The target is a DUF86 domain-containing protein from the candidate phyla of Bacteria.

Target sequence: MRIDRDRLHLLHIRDAIAKIEEYVQDTTFDEFADQGRTYDAIMLQFIVIGEAINDLSSQFKEQHAAVPWHKPVGMRNQIAHGYFDVKPDIVWQTIQENVPELKKHIEGLV

Starting nanobody, numbered sequentially along the chain: QVQLQESGGGTVQPGGSLKLSCSAAPEFDLSDYDVGWFRQAPGQEREFVAGISRRGDITYYADSVKGRFTISRDNAMNAVYLQMNSVKAEDTAVYYCAATGGGKVLWLESNFDYWGQGTQVTVSS

Predicted complex (target, then binder):
């Protein structure tokens, strides 16, 4: 059976979102802002998400233009180009505002 | 005994408006808590609608309600409100308010320790 490449990338995105959810459960911003293991684990998941989105075909992203593909890619780029320049409150805001929207879209596609 | 109580539910026409209230008993000081509104339609999982920080300076909305719903709080009245405008059939659900200690992610229902009993909102023509 041949596996759809776009579907494999979507499953990676879904799994990375689930990890973010696990890591922030019962975590306060103050704990997160200490930039320990939980912070680094979540930063890795944003990298994973952005990379998986970049690997989606252009045709797939055009068919699903309602998904805000550019936001998680932008976060990935910020992390990759200046990890220590990224402020914890910006990452936290992304978790609060953008992750649930992406999650809902991805769940509708897998 | 329930510490949070929703009110203001009912039947509303599509395109109409409704205001929900989440009140707390006097011994439960809601100003110490972030508050979220969640909803559950029949046969569906409960979903996040809106959240507000304990100081009221930060609000969050689900994409499906942005621009139509407004969350607010009145700490003097020990209450949080959800103003629902331009309502749609898909807004039909039981609406729950919930409270959690400050500083946690608000769309994650597992972060909430205290829940109301829910109030029914029905959008019908």
């Amino acid at each position: 059976m041949r596996i759809d490449r776009d579907r494999l990338h979507l499953l990676h995105i879904r799994d990375a979102i689930a990890k973010i959810e696990e890591y922030v459960q019962d975590t306060t911003f103050d704990e997160f802002a200490d930039q320990g293991r939980t912070y680094d684990a979540i930063m890795l998941q944003f990298i994973v998400i952005g990379e998986a989105i970049n690997d989606l075909s252009s045709q797939f992203k055009e068919q699903h233009a309602a998904v805000p593909w550019h936001k998680p890619v932008g976060m990935r780029n910020q992390i990759a180009h200046g990890y220590f320049d990224v402020k914890p409150d910006i990452v936290w805001q992304t978790i609060q505002e953008n992750v649930p929207e992406l999650k809902k879209h991805i769940e509708g596609l897998v | 005994q329930v510490q949070l109580q929703e009110s203001g539910g009912g039947t509303v026409q599509p395109g109409g408006s409704l205001k929900l209230s989440c009140s707390a008993a006097p011994e439960f000081d809601l100003s110490d808590y972030d508050v979220g509104w969640f909803r559950q339609a029949p046969g569906q999982e409960r979903e996040f609608v809106a959240g507000i920080s304990r100081r009221g300076d930060i609000t969050y909305y689900a994409d499906s309600v942005k621009g139509r719903f407004t969350i607010s709080r009145d700490n003097a009245m020990n209450a949080v409100y959800l103003q629902m405008n331009s309502v749609k059939a898909e807004d039909t659900a039981v609406y729950y308010c919930a409270a959690t200690g400050g500083g946690k992610v608000l769309w994650l229902e597992s972060n909430f320790d205290y829940w109301g009993q829910g109030t029914q909102v029905t959008v019908s023509s």

All structures and effects on binding described here were predicted by computer, not measured.

Round 1 applied G102A/S110N to the starting nanobody, the first template. In CDR3, Gly102 grazed the target's Thr28, and Ser110 rested against its Gln25. Predicted affinity was essentially unchanged, and the template stayed. Ala102 and Asn110 only brushed the target, suggesting that they contributed little, and the binder's Leu108 lost contact with target Val24.

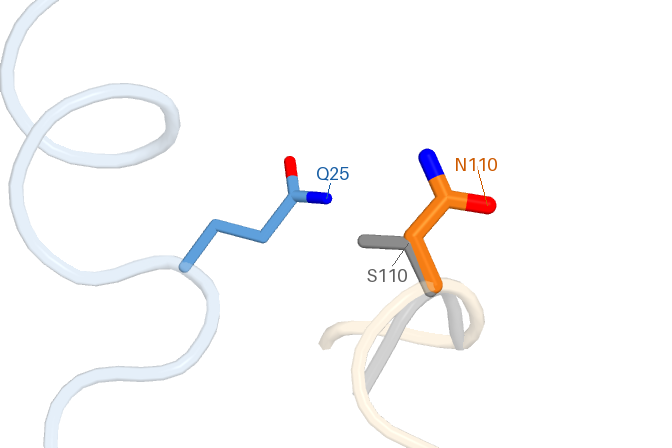
S110N beside target Gln25, with the old side chain in gray, the new one in orange and the target in blue. In every panel, a dashed line is a polar contact in that particular model; the text counts only contacts that most of the models share.

Round 2 tested Y60F/S110L. Tyr60, in CDR2, lay against target Gln96 and Glu97, and Ser110 against Gln25. Predicted affinity fell sharply, and the variant could not be placed reliably on the target. Both mutations removed a hydroxyl beside polar residues, a possible cost that could not be assigned to either.

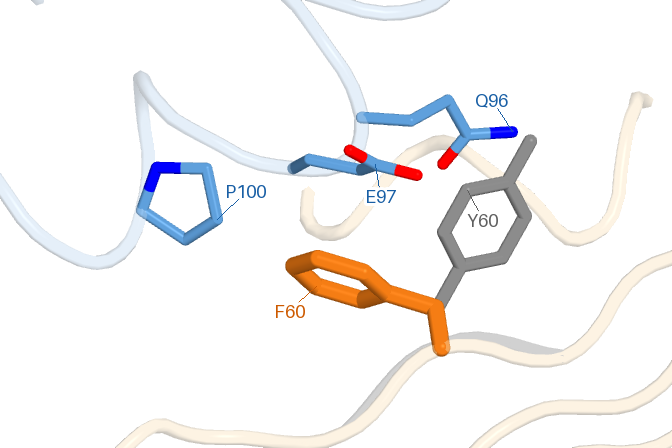
Y60F overlaid on the template's pose, near target Gln96, Glu97 and Pro100.

In round 3, V105F/N111D changed CDR3. Val105 sat among target Val24, Trp92 and Gln96, while Asn111 hydrogen-bonded to the backbone of target Asp26. The result was a large predicted loss, with no dependable binding geometry. Phenylalanine may have been too bulky, or aspartate may have lost the hydrogen bond while bringing negative charge toward Asp26.

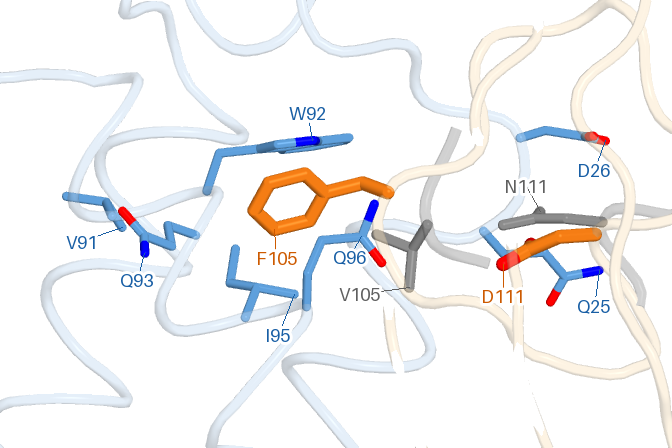
V105F/N111D overlaid on the template's pose, with target residues including Asp26, Trp92 and Gln96.

Round 4 combined Y60H/S110N, replacing the tyrosine against target Gln96 and Glu97 and the serine against Gln25. The pair was predicted to be harmless but offered no advantage, so it was not adopted. Both new residues kept their predecessors' partners, which probably explained the tolerance, though the binder's Leu108 again left target Val24.

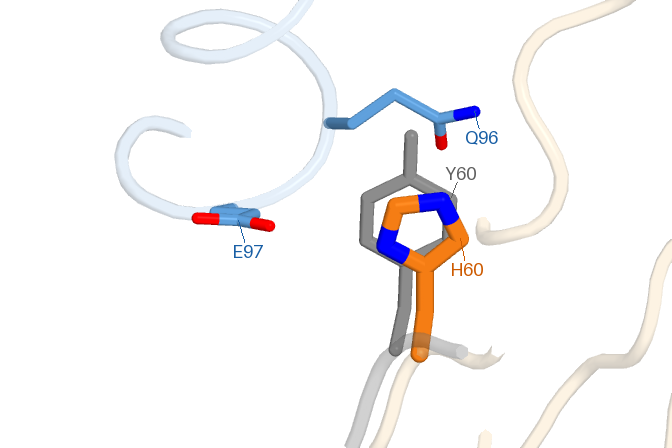
Y60H next to target Gln96 and Glu97.

Round 5 introduced R55S/W107H. Arg55, in CDR2, had no lasting contact with the target. Trp107, in CDR3, touched target Glu21, Gln96, Val99 and Pro100 and hydrogen-bonded to the backbone of Ile95 and Gln96. These mutations were expected to reduce affinity. Ser55 made no steady contact, and His107 kept only the Ile95 bond and contact with Gln96 and Pro100. The binder also lost touch with target Thr28 and Val24. The smaller ring probably covered the site less well.

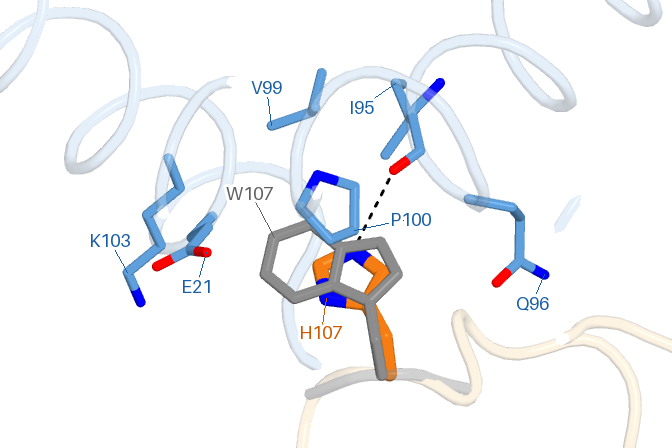
W107H among target Glu21, Ile95, Gln96, Val99 and Pro100.

The mutations of round 6 were L108S/N111D. Leu108, in CDR3, leaned on target Glu21, Val24 and Gln25, and Asn111 bonded to the Asp26 backbone. They were predicted to be very harmful, leaving the pose uncertain. Serine offered little of leucine's nonpolar surface, but N111D, shared with round 3, was also a suspect.

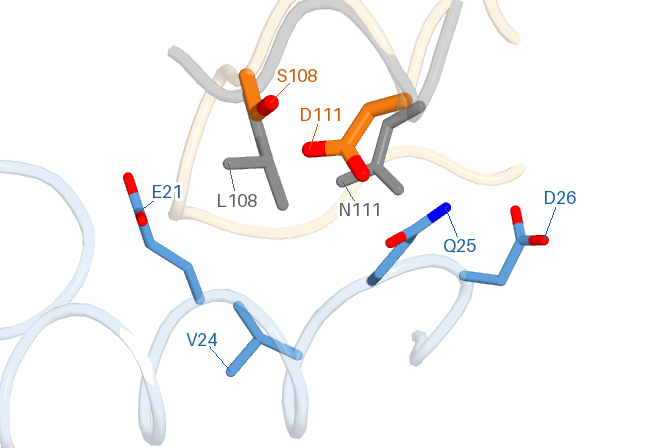
L108S/N111D overlaid on the template's pose, near target Glu21, Val24, Gln25 and Asp26.

Round 7 tried G102A/W107Y, altering the glycine near target Thr28 and the tryptophan that spanned Glu21 to Pro100. Predicted affinity rose, and this variant became the template. Tyr107 gave up the backbone bonds but hydrogen-bonded to target Glu21 and lay against Glu21, Ile95, Gln96 and Pro100. Ala102 still only skimmed Thr28. The binder's Lys104 and Leu108 lost contact with target Thr28 and Val24, respectively. A ring whose hydroxyl could reach the acidic Glu21 was the likeliest benefit, although W107Y was not tested alone.

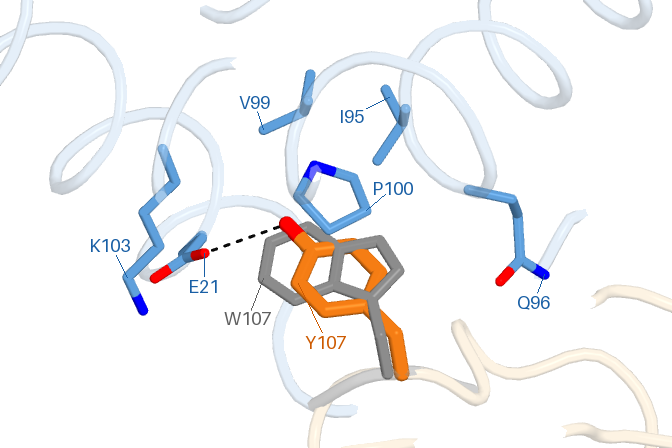
W107Y with target Glu21, Ile95, Gln96 and Pro100.

Round 8 made G103M/Y107M. Gly103, in CDR3, shared a backbone hydrogen bond with target Phe29, and Tyr107 held Glu21 and the nearby helical surface. A steep predicted loss followed, without a trustworthy pose. Methionine lacked tyrosine's ring and hydroxyl, and a side chain at 103 may have hindered the close backbone approach.

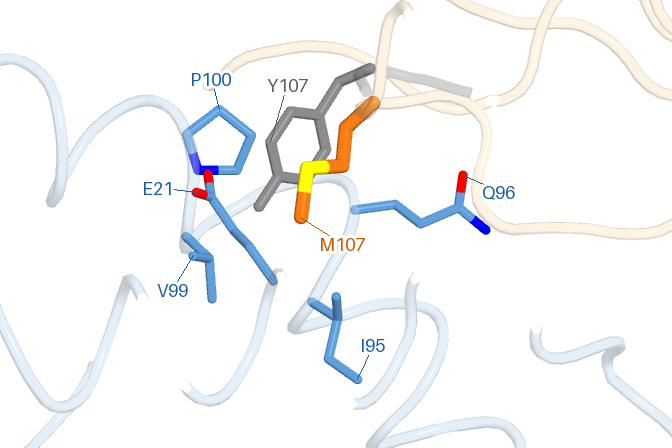
Y107M near target Glu21, Ile95, Gln96 and Pro100.

Y60F/Y107G came in round 9, replacing the tyrosine on target Gln96 and Glu97 and the one bonded to Glu21. This was expected to reduce affinity greatly, and no clear arrangement emerged. Removing the entire side chain at 107 probably left a gap, though Y60F may have contributed.

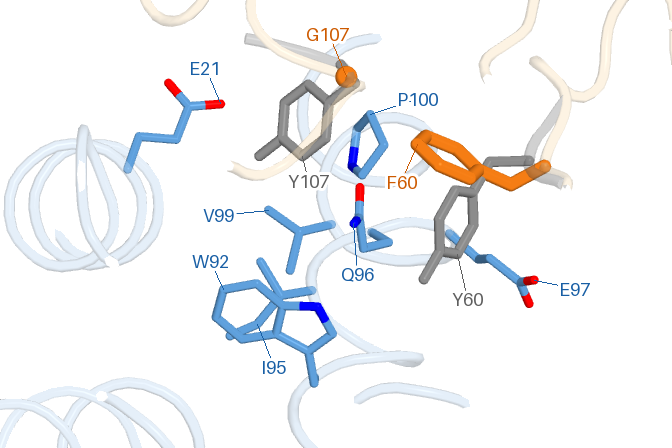
Y60F/Y107G overlaid on the template's pose, with target residues including Glu21, Gln96, Glu97 and Pro100.

Round 10 paired V105I/S110N. Val105 contacted target Val24, Trp92 and Gln96, while Ser110 now only grazed Gln25. The pair yielded a predicted gain and entered the template. Ile105 kept valine's partners and added target Ile95, whereas Asn110 lightly touched Gln25 and Asp26. Since earlier variants with S110N had made no difference, the likelier cause was isoleucine's extra carbon filling a largely hydrophobic patch.

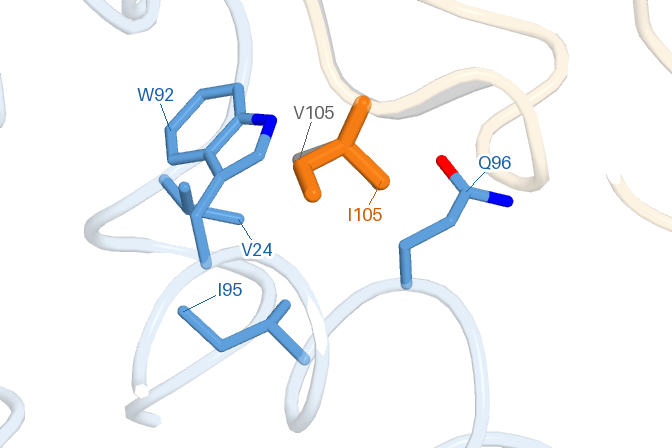
V105I among target Val24, Trp92, Ile95 and Gln96.

In round 11, Y60R/N111L replaced the ring against target Gln96 and Glu97 and the amide bonded to the Asp26 backbone. Predicted affinity dropped heavily, and the binder's placement became unreliable. Leucine's side chain could not form that hydrogen bond, and flexible arginine may have fitted poorly despite the nearby negative charge.

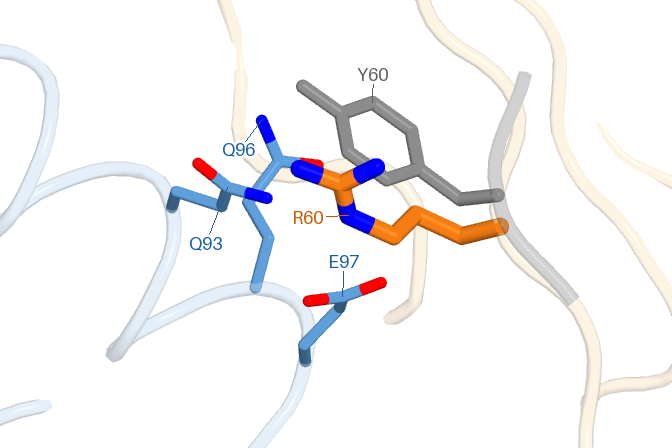
Y60R near target Gln93, Gln96 and Glu97.

Round 12 brought together R55S/Y60H in CDR2. Arg55 still had no stable partner, and Tyr60 still lay on target Gln96 and Glu97. The combination was predicted to be helpful and became the template. Ser55 remained without a partner, but His60 touched Gln96 and hydrogen-bonded to Glu97, which also gained a salt bridge from the binder's framework Lys66. The smaller, polar ring may have let both reach Glu97. These bonds had not appeared in round 4, so the benefit seemed to depend on the other mutations present.

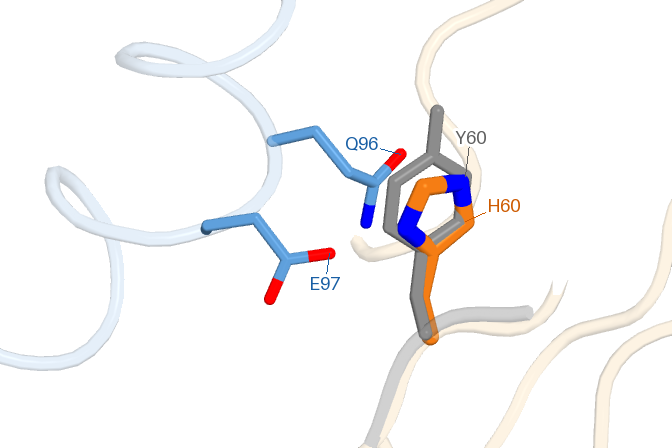
Y60H alongside target Gln96 and Glu97.

Round 13 examined I105V/L108Q. Ile105 nestled among target Val24, Trp92, Ile95 and Gln96, and Leu108 now touched only Glu21. The pair was predicted to be severely harmful, and no convincing pose was found. Valine had served in earlier templates, so suspicion fell more on polar glutamine replacing leucine.

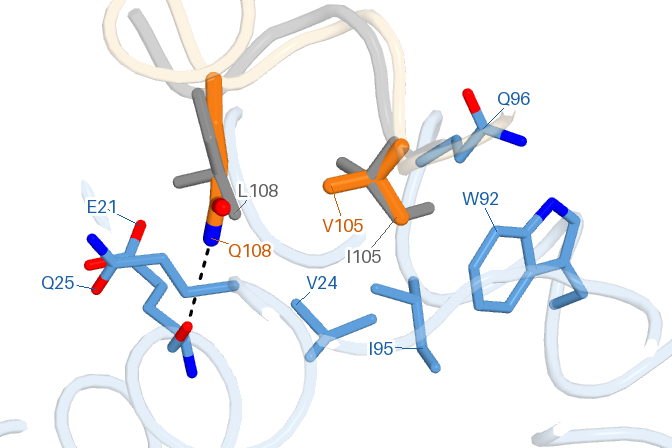
I105V/L108Q with target residues including Glu21, Val24, Trp92 and Ile95.

Round 14 tested H60Y/L106I. His60 bonded to target Glu97, and Leu106, in CDR3, used its backbone to bond to Gln96. Predicted affinity fell a long way. Ile106 kept its bond and Tyr60 touched Gln96 and Glu97, but Glu97 lost both the hydrogen bond and the bridge from binder Lys66. That probably explained part of the loss, and branching near the backbone at 106 may also have strained the loop.

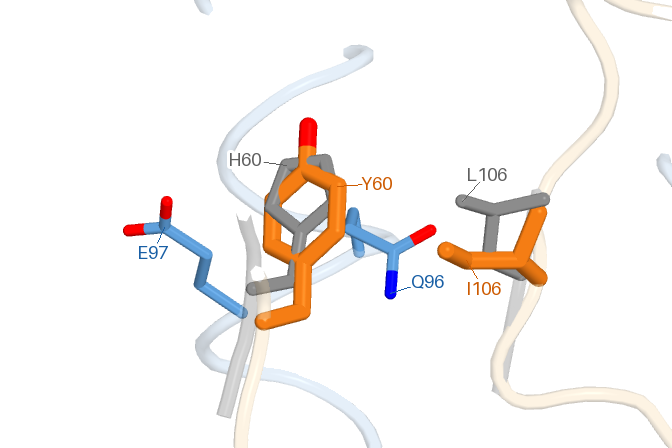
H60Y/L106I, shown with target Gln96 and Glu97.

For round 15, S53I/G101S changed a CDR2 serine and a CDR3 glycine, neither in steady contact with the target. There was no appreciable predicted gain or loss, and the template was retained. The new residues also stayed clear of the target, which likely accounted for this.

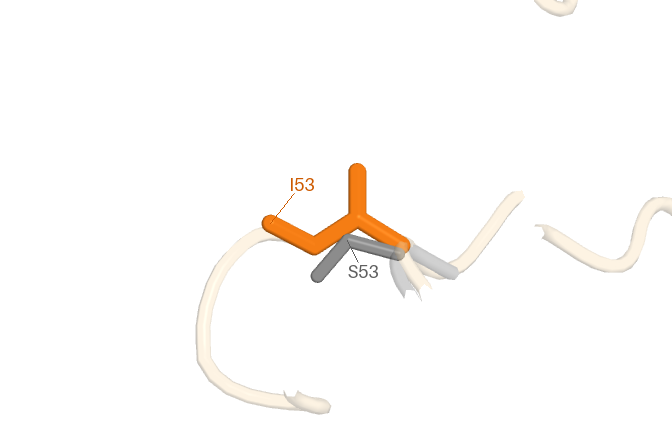
S53I, with no target residue close enough to draw.

Round 16 applied H60L/I105L to the histidine bonded to target Glu97 and the isoleucine in the Val24 and Trp92 patch. A large predicted loss resulted. Leu105 kept the same neighbors, and Leu60 touched Gln96 and Glu97, but the hydrogen bond and binder Lys66's salt bridge vanished. Although binder Lys104 regained target Thr28, Tyr107 and Leu108 no longer rested against Glu21. Lost polar bonds and a shifted CDR3 were both plausible causes.

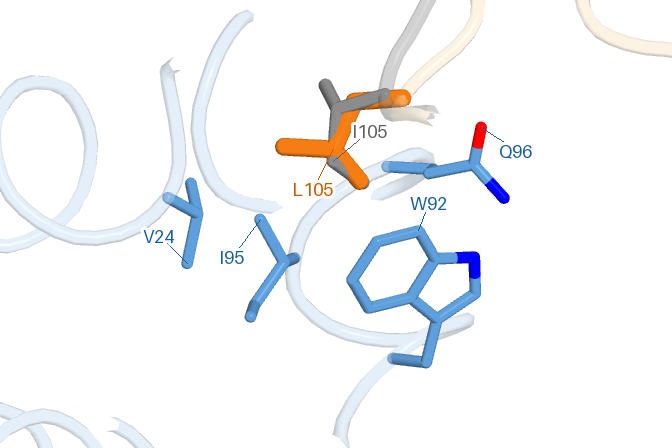
I105L among target Val24, Trp92, Ile95 and Gln96.

The best design was the template from round 12, carrying R55S/Y60H/G102A/V105I/W107Y/S110N. Its interface was modelled with confidence, and its predicted affinity was far above that of the starting nanobody.

Final sequence: QVQLQESGGGTVQPGGSLKLSCSAAPEFDLSDYDVGWFRQAPGQEREFVAGISRSGDITHYADSVKGRFTISRDNAMNAVYLQMNSVKAEDTAVYYCAATGAGKILYLENNFDYWGQGTQVTVSS

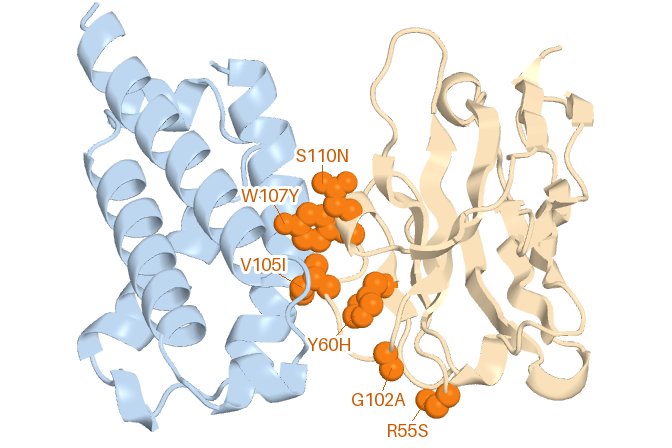
The final complex, with the target in pale blue, the binder in pale orange and the mutated side chains as orange spheres.

Overall, the predictions favored a binder whose CDR3 fitted the target's helices closely: isoleucine at 105 against Val24, Trp92 and Ile95, tyrosine at 107 bonding to Glu21, and leucine beside it at 108. In the improved background, they favored histidine at 60, joined by Lys66, to engage target Glu97. The best design also kept backbone bonds from Gly103 and Leu106 to target Phe29 and Gln96, and held target Asp26 through its Lys104 and Asn111. Binder positions 53, 55, 101, 102 and 110 made little or no contact and accepted some change. Because mutations came in pairs, individual blame remained uncertain, but the predictions argued against a bulky ring at 105, a smaller or nonaromatic residue at 107, polar residues at 108, nonpolar residues or arginine at 60, and replacing Gly103 or Asn111.